# Supplementary Note: Sequential Edits to a Helical Minibinder Against a Bacterial DNA Methyltransferase

## Target and starting design

The target was a bacterial methylated-DNA--protein-cysteine methyltransferase, a repair enzyme that moves alkyl groups from damaged DNA onto one of its own cysteines.

Target sequence: METTYIQTPLGITQITGDQTGITQISAWPKGTVCQEIPKNLEEAANQLREYFEGKRTNFTFKLNPKGTIFQEKVWKELLNIPFGKTISYLDLAKKLGDPKVIRAAASANGKNPLWIVVPCHRLIGTNGSLTGYAGGLWRKKWLLEHENPTNQQSLF

The binder was a 65-residue helical minibinder, and it served as the first baseline.

Starting binder sequence: SIRRRIRRRYRRILEAAYRYIKRRYPDDEFLDRLYEEIMDLIDDDDASNDEVLDGIQDFLFIYGN

The two are predicted to dock like this:
């Protein structure tokens, strides 16, 4: 298991993983940007750079997020939300087969270890609230504007 | 001001709801994060009352059944 830190518009960002896949992508403001990126992490770091440069909308590197069976189900469903689109927490619960799981789904979304790549920032409140992103409100606003800059008024 | 009175009422509503819901879900970290972010909005002079209300309504929609 290897870890590296890269500079992104969201701040210093941790990438952790091994040959079985990436297990963590999140902000780590106290980390030190690494000059050498481990081989197992190079593809993820490059694709994240391309995403932030506006050259990539989808990710193809191997993911290995760890959670309960339900958490992993939620994270897999989040992967279906297209770049530049959003859905509500209620929509997510319905896609999981039962609107009554909305609390559990929101909680699982908040434990997403793979920010950006598993697009938890694309999940918003039914009334439009952007609160609840693990990286904080400013990072969520940044990501949503990055993915859909021509419709900024709809974000607020 | 009217704005400050509205913010105090929103705070009371959110605190009461959080206290009740937290007892049911004491280990839900998302609950705590959502509560803290909305409390930050309540204290943010640049946040609108509508933005705060949207946050409270979404909190209650997710957790209030």
């Amino acid at each position: 298991m290897e870890t590296t830190y890269i500079q992104t518009p969201l701040g210093i960002t941790q990438i952790t993983g091994d040959q079985t896949g990436i297990t963590q992508i999140s902000a780590w403001p106290k980390g030190t940007v690494c000059q050498e990126i481990p081989k197992n992490l190079e593809e993820a770091a490059n694709q994240l750079r391309e995403y932030f440069e506006g050259k990539r909308t989808n990710f193809t590197f191997k993911l290995n997020p760890k959670g309960t069976i339900f958490q992993e189900k939620v994270w897999k469903e989040l992967l279906n939300i297209p770049f530049g689109k959003t859905i509500s927490y209620l929509d997510l619960a319905k896609k999981l087969g039962d609107p009554k799981v909305i609390r559990a789904a929101a909680s699982a979304n908040g434990k997403n270890p793979l920010w950006i790549v598993v697009p938890c920032h694309r999940l918003i409140g039914t009334n439009g609230s952007l609160t609840g992103y693990a990286g904080g409100l400013w990072r969520k606003k940044w990501l949503l504007e990055h993915e859909n800059p021509t419709n900024q008024q709809s974000l607020f | 001001s009217i704005r400050r009175r509205i913010r105090r009422r929103y705070r009371r509503i959110l605190e009461a709801a959080y206290r009740y819901i937290k007892r049911r879900y004491p280990d839900d970290e998302f609950l705590d994060r959502l509560y803290e972010e909305i409390m930050d909005l309540i204290d943010d002079d640049d946040a609108s009352n509508d933005e705060v209300l949207d946050g409270i309504q979404d909190f209650l929609f997710i957790y209030g059944n």

The structures and the binding outcomes in this note all came from a structure prediction model; none was measured in a laboratory.

In the starting model, the binder used its second and third helices and the loop before the second. Phe30 on helix 2 and Ile62 on helix 3 filled a largely nonpolar patch formed by the target's Tyr89, Ile102, Ala106 and neighbouring residues. Nearby, the binder's Asp28 and Glu29 paired with the target's Arg103 and Lys111. Further along helix 2, Arg33, Leu34, Glu37 and Ile38 met the target's Gly110 and its Thr131 to Ala134 loop. On helix 3, Asp58 reached into the target loop running from Gly125 to Ser129, beside Phe61.

Each variant below was built on the baseline of the moment, and its edits were kept only if the prediction improved.

## Variant 1: Asp58 to Glu

The Asp58 to Glu change seemed to hurt, with a large predicted loss of binding, and the baseline stayed as it was. Asp58, on helix 3, had hydrogen-bonded to the backbone of the target's Thr126, Asn127 and Ser129, and also to the Asn127 side chain. The model found no dependable placement for the variant, so new contacts could not be read. Glutamate keeps the negative charge but is one carbon longer, so length was the likelier problem.

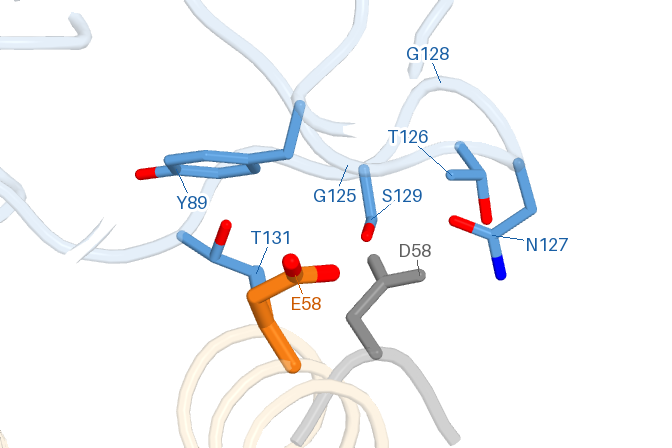
Asp58 to Glu, with the old side chain in gray, the new one in orange and target residues including Asn127 and Ser129 in blue. Dashes in these pictures mark polar contacts in a single prediction; only those that persist from model to model count as bonds in the text.

## Variant 2: Glu37 to Tyr

The likely effect of Glu37 to Tyr was that binding got much weaker, and the edit was dropped. Glu37 sat on helix 2, where it rested on the target's Thr131 and hydrogen-bonded to the backbone of Gly132. With tyrosine, the predicted complex was too uncertain to show what replaced those contacts. Tyrosine is much bulkier than glutamate and uncharged, and its ring may have been too large for the space beside this loop.

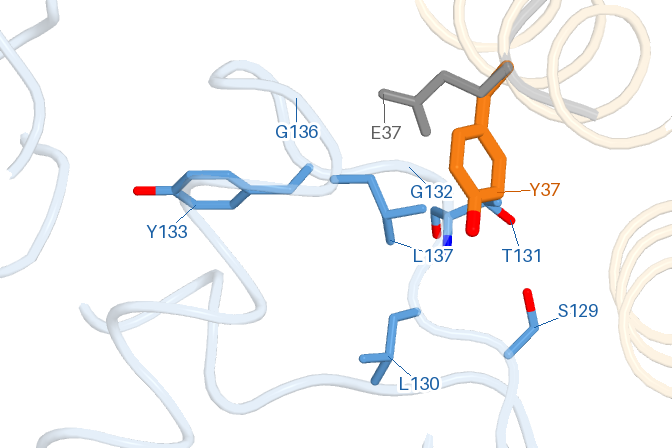
Glu37 to Tyr, laid onto the earlier design's pose, near the target's Thr131, Gly132 and Tyr133.

## Variant 3: Ile62 to Leu

Under the Ile62 to Leu variant, interaction with the target was predicted to be plainly disfavoured, so isoleucine was retained. Ile62, on helix 3, lay against the target's Tyr89, Ile102, Arg103 and Ala106. The variant's own pose was not reliable enough to compare. Leucine is equally greasy and has the same number of atoms, but it branches at a different point, so the shape of the side chain probably mattered here.

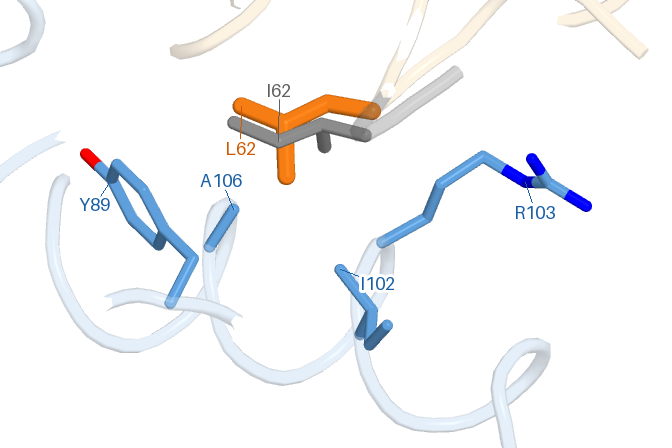
Ile62 to Leu, beside the target's Tyr89, Ile102, Arg103 and Ala106.

## Variant 4: Phe61 to Leu

Phe61 to Leu likely made the binder, relative to the baseline, a plainly tighter binder, and Leu61 was carried forward. On helix 3, Phe61 had touched the target's Leu90, Ile102 and Thr126, whereas Leu61 was modelled against Thr126 alone. The contacts therefore shrank while the prediction improved, and they do not explain the gain. One possibility is that the smaller side chain eased crowding at this edge.

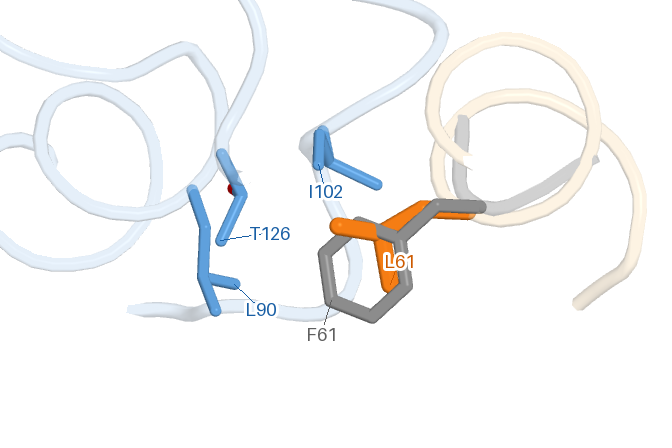
Phe61 to Leu, with the target's Leu90, Ile102 and Thr126.

## Variant 5: Phe30 to Leu with Ile38 to Thr

In the variant pairing Phe30 to Leu with Ile38 to Thr, recognition of the target was predicted to be far poorer than in the baseline, and neither edit was kept. Both residues were on helix 2. Phe30 filled the patch made by the target's Tyr89, Ala106, Ser107, Gly110 and Gly132, and Ile38 leaned on Thr131. No trustworthy pose emerged for the pair. Both edits removed nonpolar bulk, a plausible cause, but the test could not say which one did the harm.

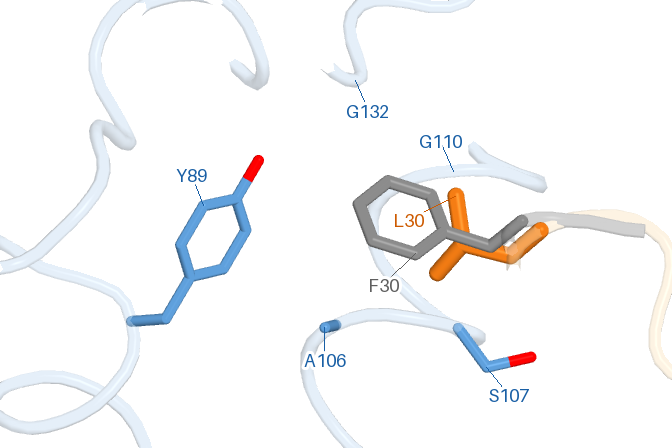
Phe30 to Leu, laid onto the earlier design's pose, among the target's Tyr89, Ala106, Ser107, Gly110 and Gly132.

## Variant 6: Asp58 to Glu

The Asp58 to Glu change, now tested beside Leu61, seemed to hurt: binding was predicted to be plainly weaker, and aspartate stayed. This time the variant could be compared. Glu58 touched the target's Gly125 and hydrogen-bonded to both the backbone and the side chain of Thr126, but it lost Asn127 and Ser129. Contacts elsewhere moved too: Leu61 exchanged the target's Thr126 for Ile102, while Arg33 and Ile38 lost their packing against Gly132 and Thr131. The longer acid probably could not settle into the loop as aspartate did.

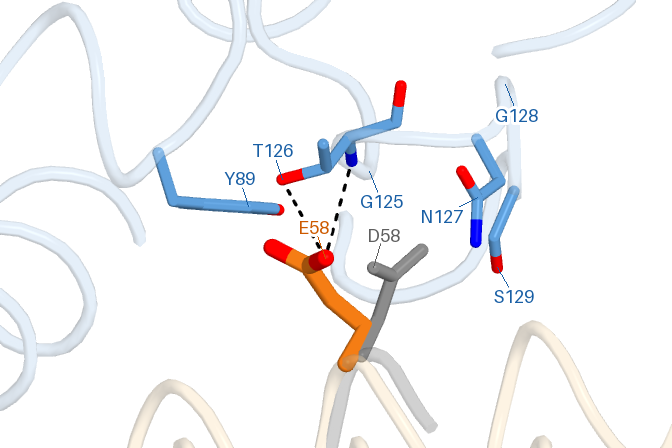
Asp58 to Glu beside Leu61, with the target's Gly125, Thr126, Asn127 and Ser129.

## Variant 7: Asp54 to Asn

The likely effect of Asp54 to Asn was that binding got plainly stronger, and Asn54 joined the baseline. Residue 54 lies one turn before Asp58 on helix 3. Asp54 had only rested against the target's Asn127; Asn54 kept that contact and added a side-chain hydrogen bond to the Asn127 backbone. The edit swapped a charged side chain for a neutral polar one of nearly the same size, which may have suited this polar loop better.

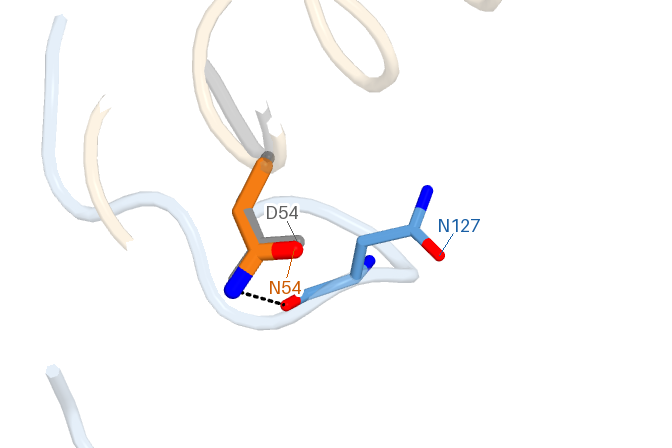
Asp54 to Asn, next to the target's Asn127.

## Variant 8: Glu29 to Gln with Asp58 to Thr

Under the variant combining Glu29 to Gln and Asp58 to Thr, interaction with the target was predicted to be strongly disfavoured, and both edits were discarded. Glu29, on helix 2, had formed a salt bridge with the target's Lys111; Gln29 made no lasting contact. Thr58 still hydrogen-bonded to the backbone of Thr126 but lost the bonds to Asn127, Gly128 and Ser129. Asn54 also lost its hydrogen bond to Asn127, and Arg33 its contacts with Gly132. Each edit removed a negative charge, which probably contributed, but their shares could not be separated.

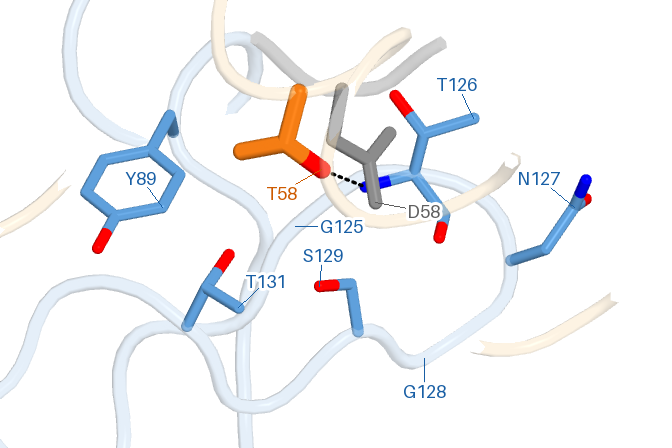
Asp58 to Thr, facing the target's Gly125, Thr126, Asn127, Gly128 and Ser129.

## Variant 9: Asp58 to Glu

Asp58 to Glu, tried with Asn54 in place, likely made the binder, relative to the baseline, a plainly looser binder, and it was not adopted. Glu58 kept a hydrogen bond to the backbone of the target's Thr126 and touched Tyr89 and Gly125, but gave up Asn127, Gly128 and Ser129. Asn127 gained other partners, the backbone of Asn54 and the side chain of Gln57. Meanwhile, Arg33 lost its hydrogen bonds to the backbone of Gly110 and Gly132. The extra length again seemed to pull the acid out of the loop.

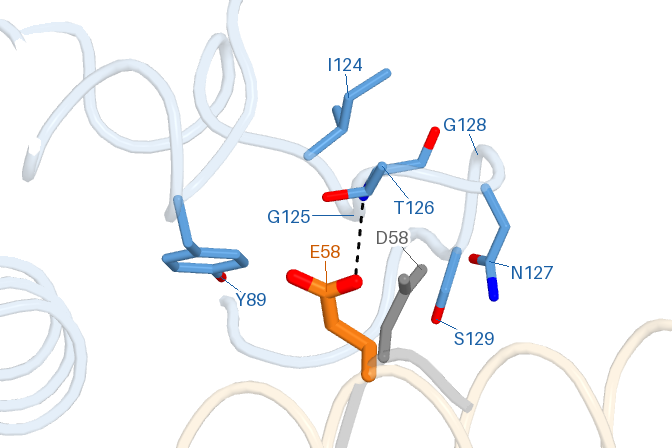
Asp58 to Glu beside Asn54, with the target's Tyr89, Gly125, Thr126 and Asn127.

## Variant 10: Glu29 to Asp with Glu37 to Gln

In the variant joining Glu29 to Asp and Glu37 to Gln, recognition of the target was predicted to be plainly improved over the baseline, and both edits were carried forward. On helix 2, Asp29 at first showed no lasting contact in place of the salt bridge to the target's Lys111. Gln37 stayed against Thr131, also touched Gly132, and hydrogen-bonded to the backbone of both Gly132 and Tyr133. Leu41 now reached the target's Leu137. Neutral, polar glutamine may suit these backbone groups, but the gain belongs to the pair.

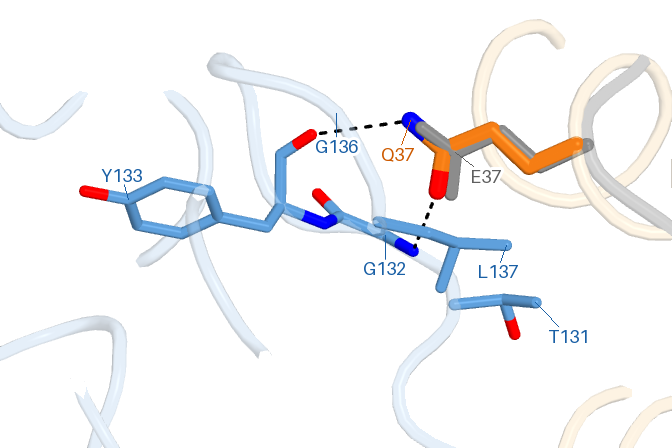
Glu37 to Gln, near the target's Thr131, Gly132, Tyr133 and Leu137.

## Variant 11: Arg33 to Phe

The Arg33 to Phe change seemed to hurt badly, by prediction, and arginine was kept. From helix 2, Arg33 had hydrogen-bonded to the backbone of the target's Gly110 and Gly132 while lying against Gly132 and Ala134. Phe33 retained only the Ala134 contact, and Asn54 lost its hydrogen bond to Asn127. Phenylalanine's side chain cannot hydrogen-bond as arginine's does, and a greasy ring was probably a poor match for this stretch of exposed backbone.

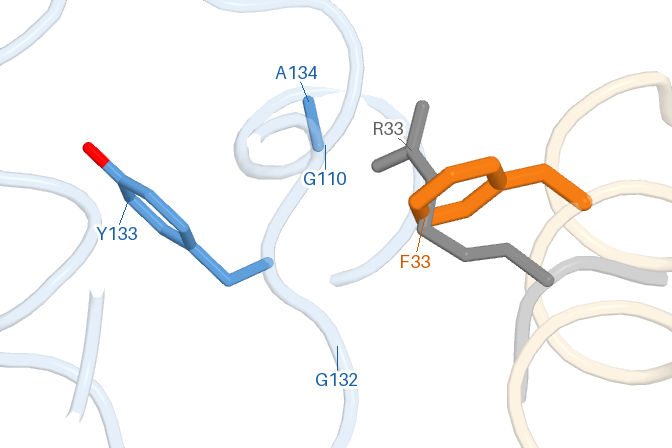
Arg33 to Phe, with the target's Gly110, Gly132, Tyr133 and Ala134.

## Variant 12: Asp58 to Glu

The likely effect of Asp58 to Glu, now alongside Asp29 and Gln37, was that binding got neither stronger nor weaker, so aspartate remained by default. Glu58 again touched the target's Tyr89 and Gly125, hydrogen-bonded to the Thr126 backbone, and lost Asn127, Gly128 and Ser129. Gln57 picked up a hydrogen bond to Asn127, and Leu61 moved from Thr126 to Ile102. Much the same exchange had accompanied a predicted loss before, so contacts alone do not explain the difference.

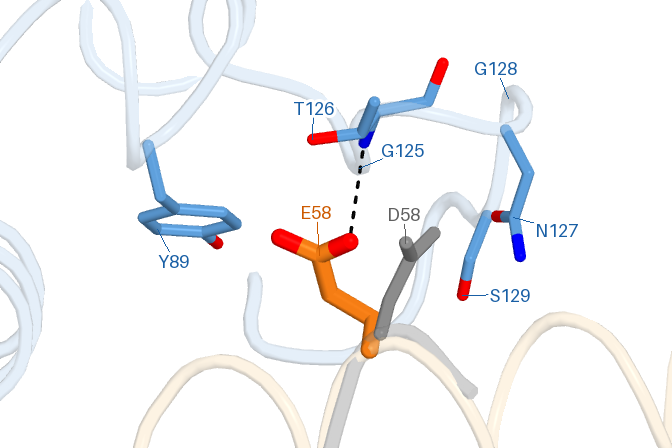
Asp58 to Glu beside Asp29 and Gln37, with the target's Thr126, Asn127, Gly128 and Ser129.

## Variant 13: Phe30 to Asp with Ile62 to Val

Under the variant with Phe30 to Asp and Ile62 to Val, interaction with the target was predicted to be strongly disfavoured, and the baseline did not change. The two residues shared the central patch, both touching the target's Tyr89 and Ala106. The prediction no longer placed the binder reliably. Putting a charge where an aromatic ring had been buried is a likely cause, though valine's smaller size may have added to it, and the pair was not split.

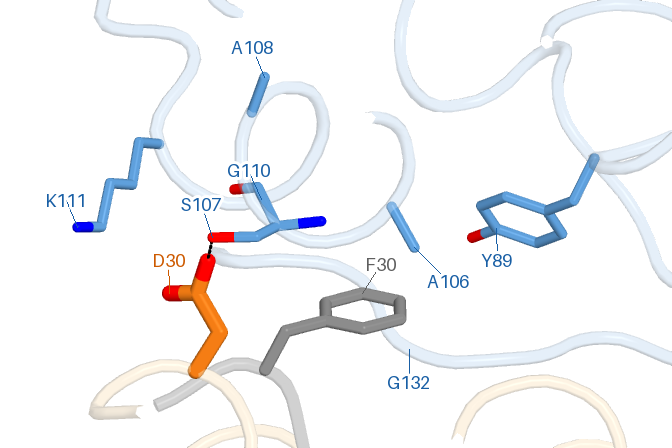
Phe30 to Asp, among the target's Tyr89, Ala106, Ser107, Gly110 and Lys111.

## Variant 14: Asp28 to Leu with Gln57 to Val

Asp28 to Leu together with Gln57 to Val likely made the binder, relative to the baseline, a far looser binder, and both edits were rejected. Asp28, in the loop before helix 2, had paired with the target's Arg103, while Gln57 on helix 3 made only marginal contact with Asn127. The variant yielded no pose worth interpreting. Leucine cannot offer Arg103 an opposite charge, which may account for much of the loss, but valine's part remains unknown.

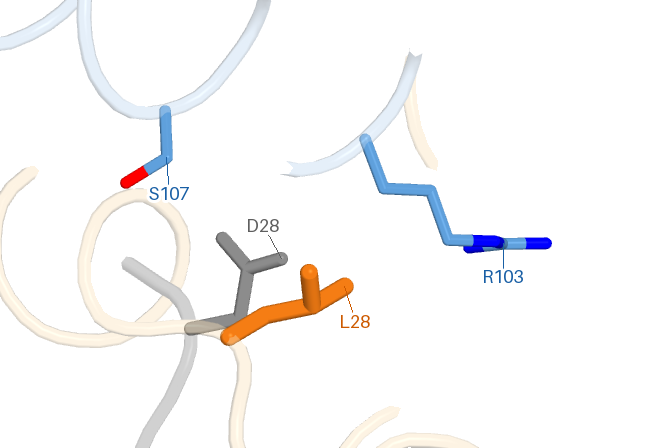
Asp28 to Leu, beside the target's Arg103 and Ser107.

## Variant 15: Leu34 to Met with Gly55 to Ala

In the variant with Leu34 to Met and Gly55 to Ala, recognition of the target was predicted to be plainly improved over the baseline, and both edits were kept. On helix 2, Met34 stayed against the target's Thr131 but lost Leu34's contact with Gly132. On helix 3, Ala55 grazed Ser129 and Thr131, where Gly55 had grazed Ser129 only. These small shifts do not explain the gain. Alanine generally favours a helix more than glycine does, which may have helped, but the edits were not tested apart.

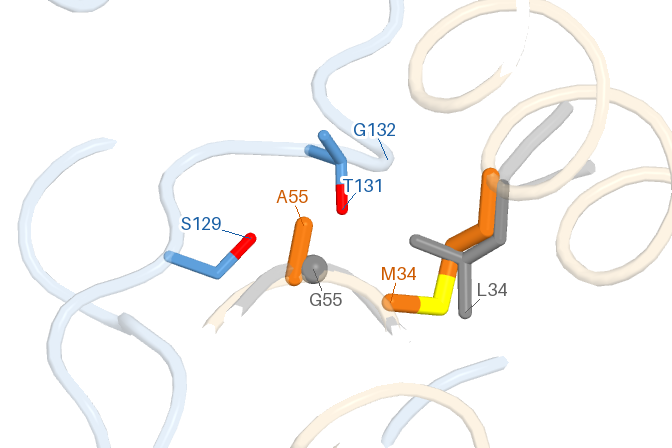
Leu34 to Met and Gly55 to Ala, near the target's Ser129, Thr131 and Gly132.

## Variant 16: Leu41 to Ala

The Leu41 to Ala change seemed to do nothing to predicted binding, and leucine was left in place. Leu41, near the end of helix 2, had rested on the target's Leu137. The smaller Ala41 met Phe156, near the target's C-terminus, instead. Ala47 also touched Phe156, and Glu51 gained contact with Leu155, including a hydrogen bond to its backbone. These new contacts may have offset the lost leucine bulk.

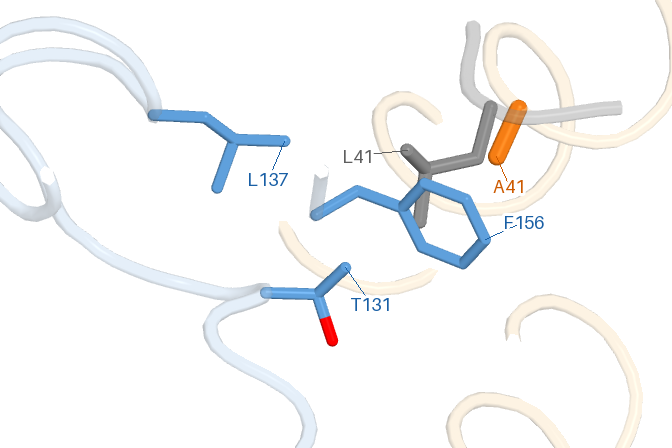
Leu41 to Ala, with the target's Thr131, Leu137 and Phe156.

## Variant 17: Arg33 to His

The likely effect of Arg33 to His was that binding got neither stronger nor weaker, and arginine stayed. Arg33 had hydrogen-bonded to the backbone of the target's Gly132 and lain against Gly132, Tyr133 and Ala134. His33 lost the hydrogen bond and Tyr133 but kept the other two, and Met34 gained contact with Gly132. Histidine, unlike phenylalanine, is still polar, which may be why it was tolerated.

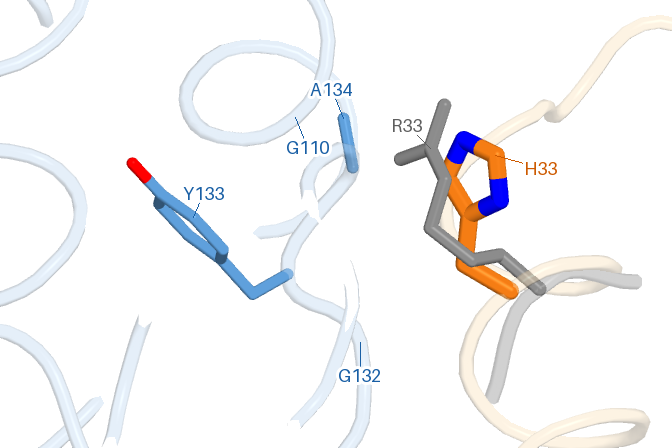
Arg33 to His, with the target's Gly110, Gly132, Tyr133 and Ala134.

## Variant 18: Phe30 to Tyr

Under the Phe30 to Tyr variant, interaction with the target was predicted to be plainly disfavoured, and phenylalanine was kept. Tyr30 held every packing contact of Phe30 and even added a hydrogen bond to the target's Tyr89. Elsewhere, the salt bridge between Asp29 and the target's Lys111, present in this baseline, disappeared. The added hydroxyl was probably a poor fit in a patch that Phe30 already filled.

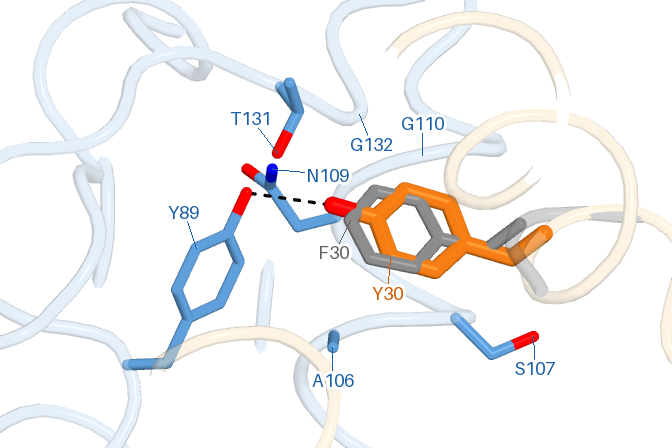
Phe30 to Tyr, among the target's Tyr89, Ala106, Ser107, Gly110 and Gly132.

## Final design

The overall best was the baseline reached with Met34 and Ala55. It also carried Asp29, Gln37, Asn54 and Leu61, and its predicted binding was far stronger than that of the starting design.

Final binder sequence: SIRRRIRRRYRRILEAAYRYIKRRYPDDDFLDRMYEQIMDLIDDDDASNDEVLNAIQDFLLIYGN

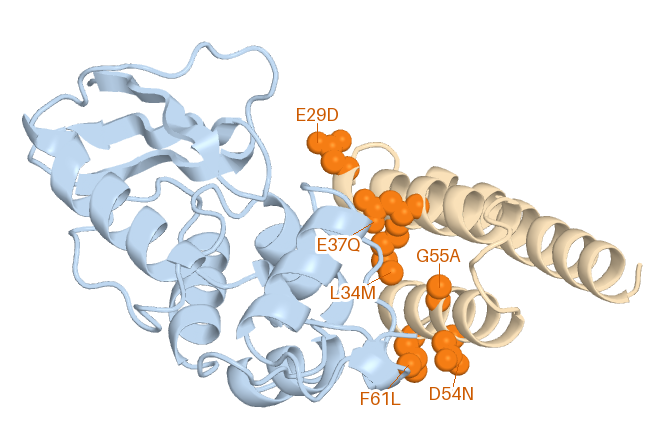
The whole final complex, with the target in pale blue, the binder in pale orange and the side chains that differ from the start as orange spheres.

## What this target wants from a binder

The predictions favored a nonpolar centre. Position 30 called for phenylalanine: tyrosine alone was worse, and leucine and aspartate failed in pairs. Position 62 favored isoleucine over leucine, with valine tested only in a failed pair. At position 61, leucine was preferred to phenylalanine.

Around that centre, the predictions favored acids facing the target's basic residues: Asp28 near Arg103, and an acid at position 29 near Lys111. The evidence for both is tentative, since their uncharged replacements were tested only in pairs.

For the target's Gly125 to Ser129 loop, short polar side chains did best. Asn54 improved on aspartate. Asp58 was never beaten, although glutamate's penalty faded in a later baseline, and threonine failed only in a pair.

Along the target's Thr131 to Ala134 loop, position 33 needed a polar side chain; arginine and histidine were predicted equal, and phenylalanine was far worse. Position 37 should avoid tyrosine, while glutamine arrived in a successful pair. Met34 and Ala55 likewise earned only shared credit, and position 41 tolerated alanine.

In short, the predictions favor keeping the central patch greasy and closely filled, keeping polar groups at the loops, and avoiding charge in the centre or bulky aromatic rings at positions 33 and 37.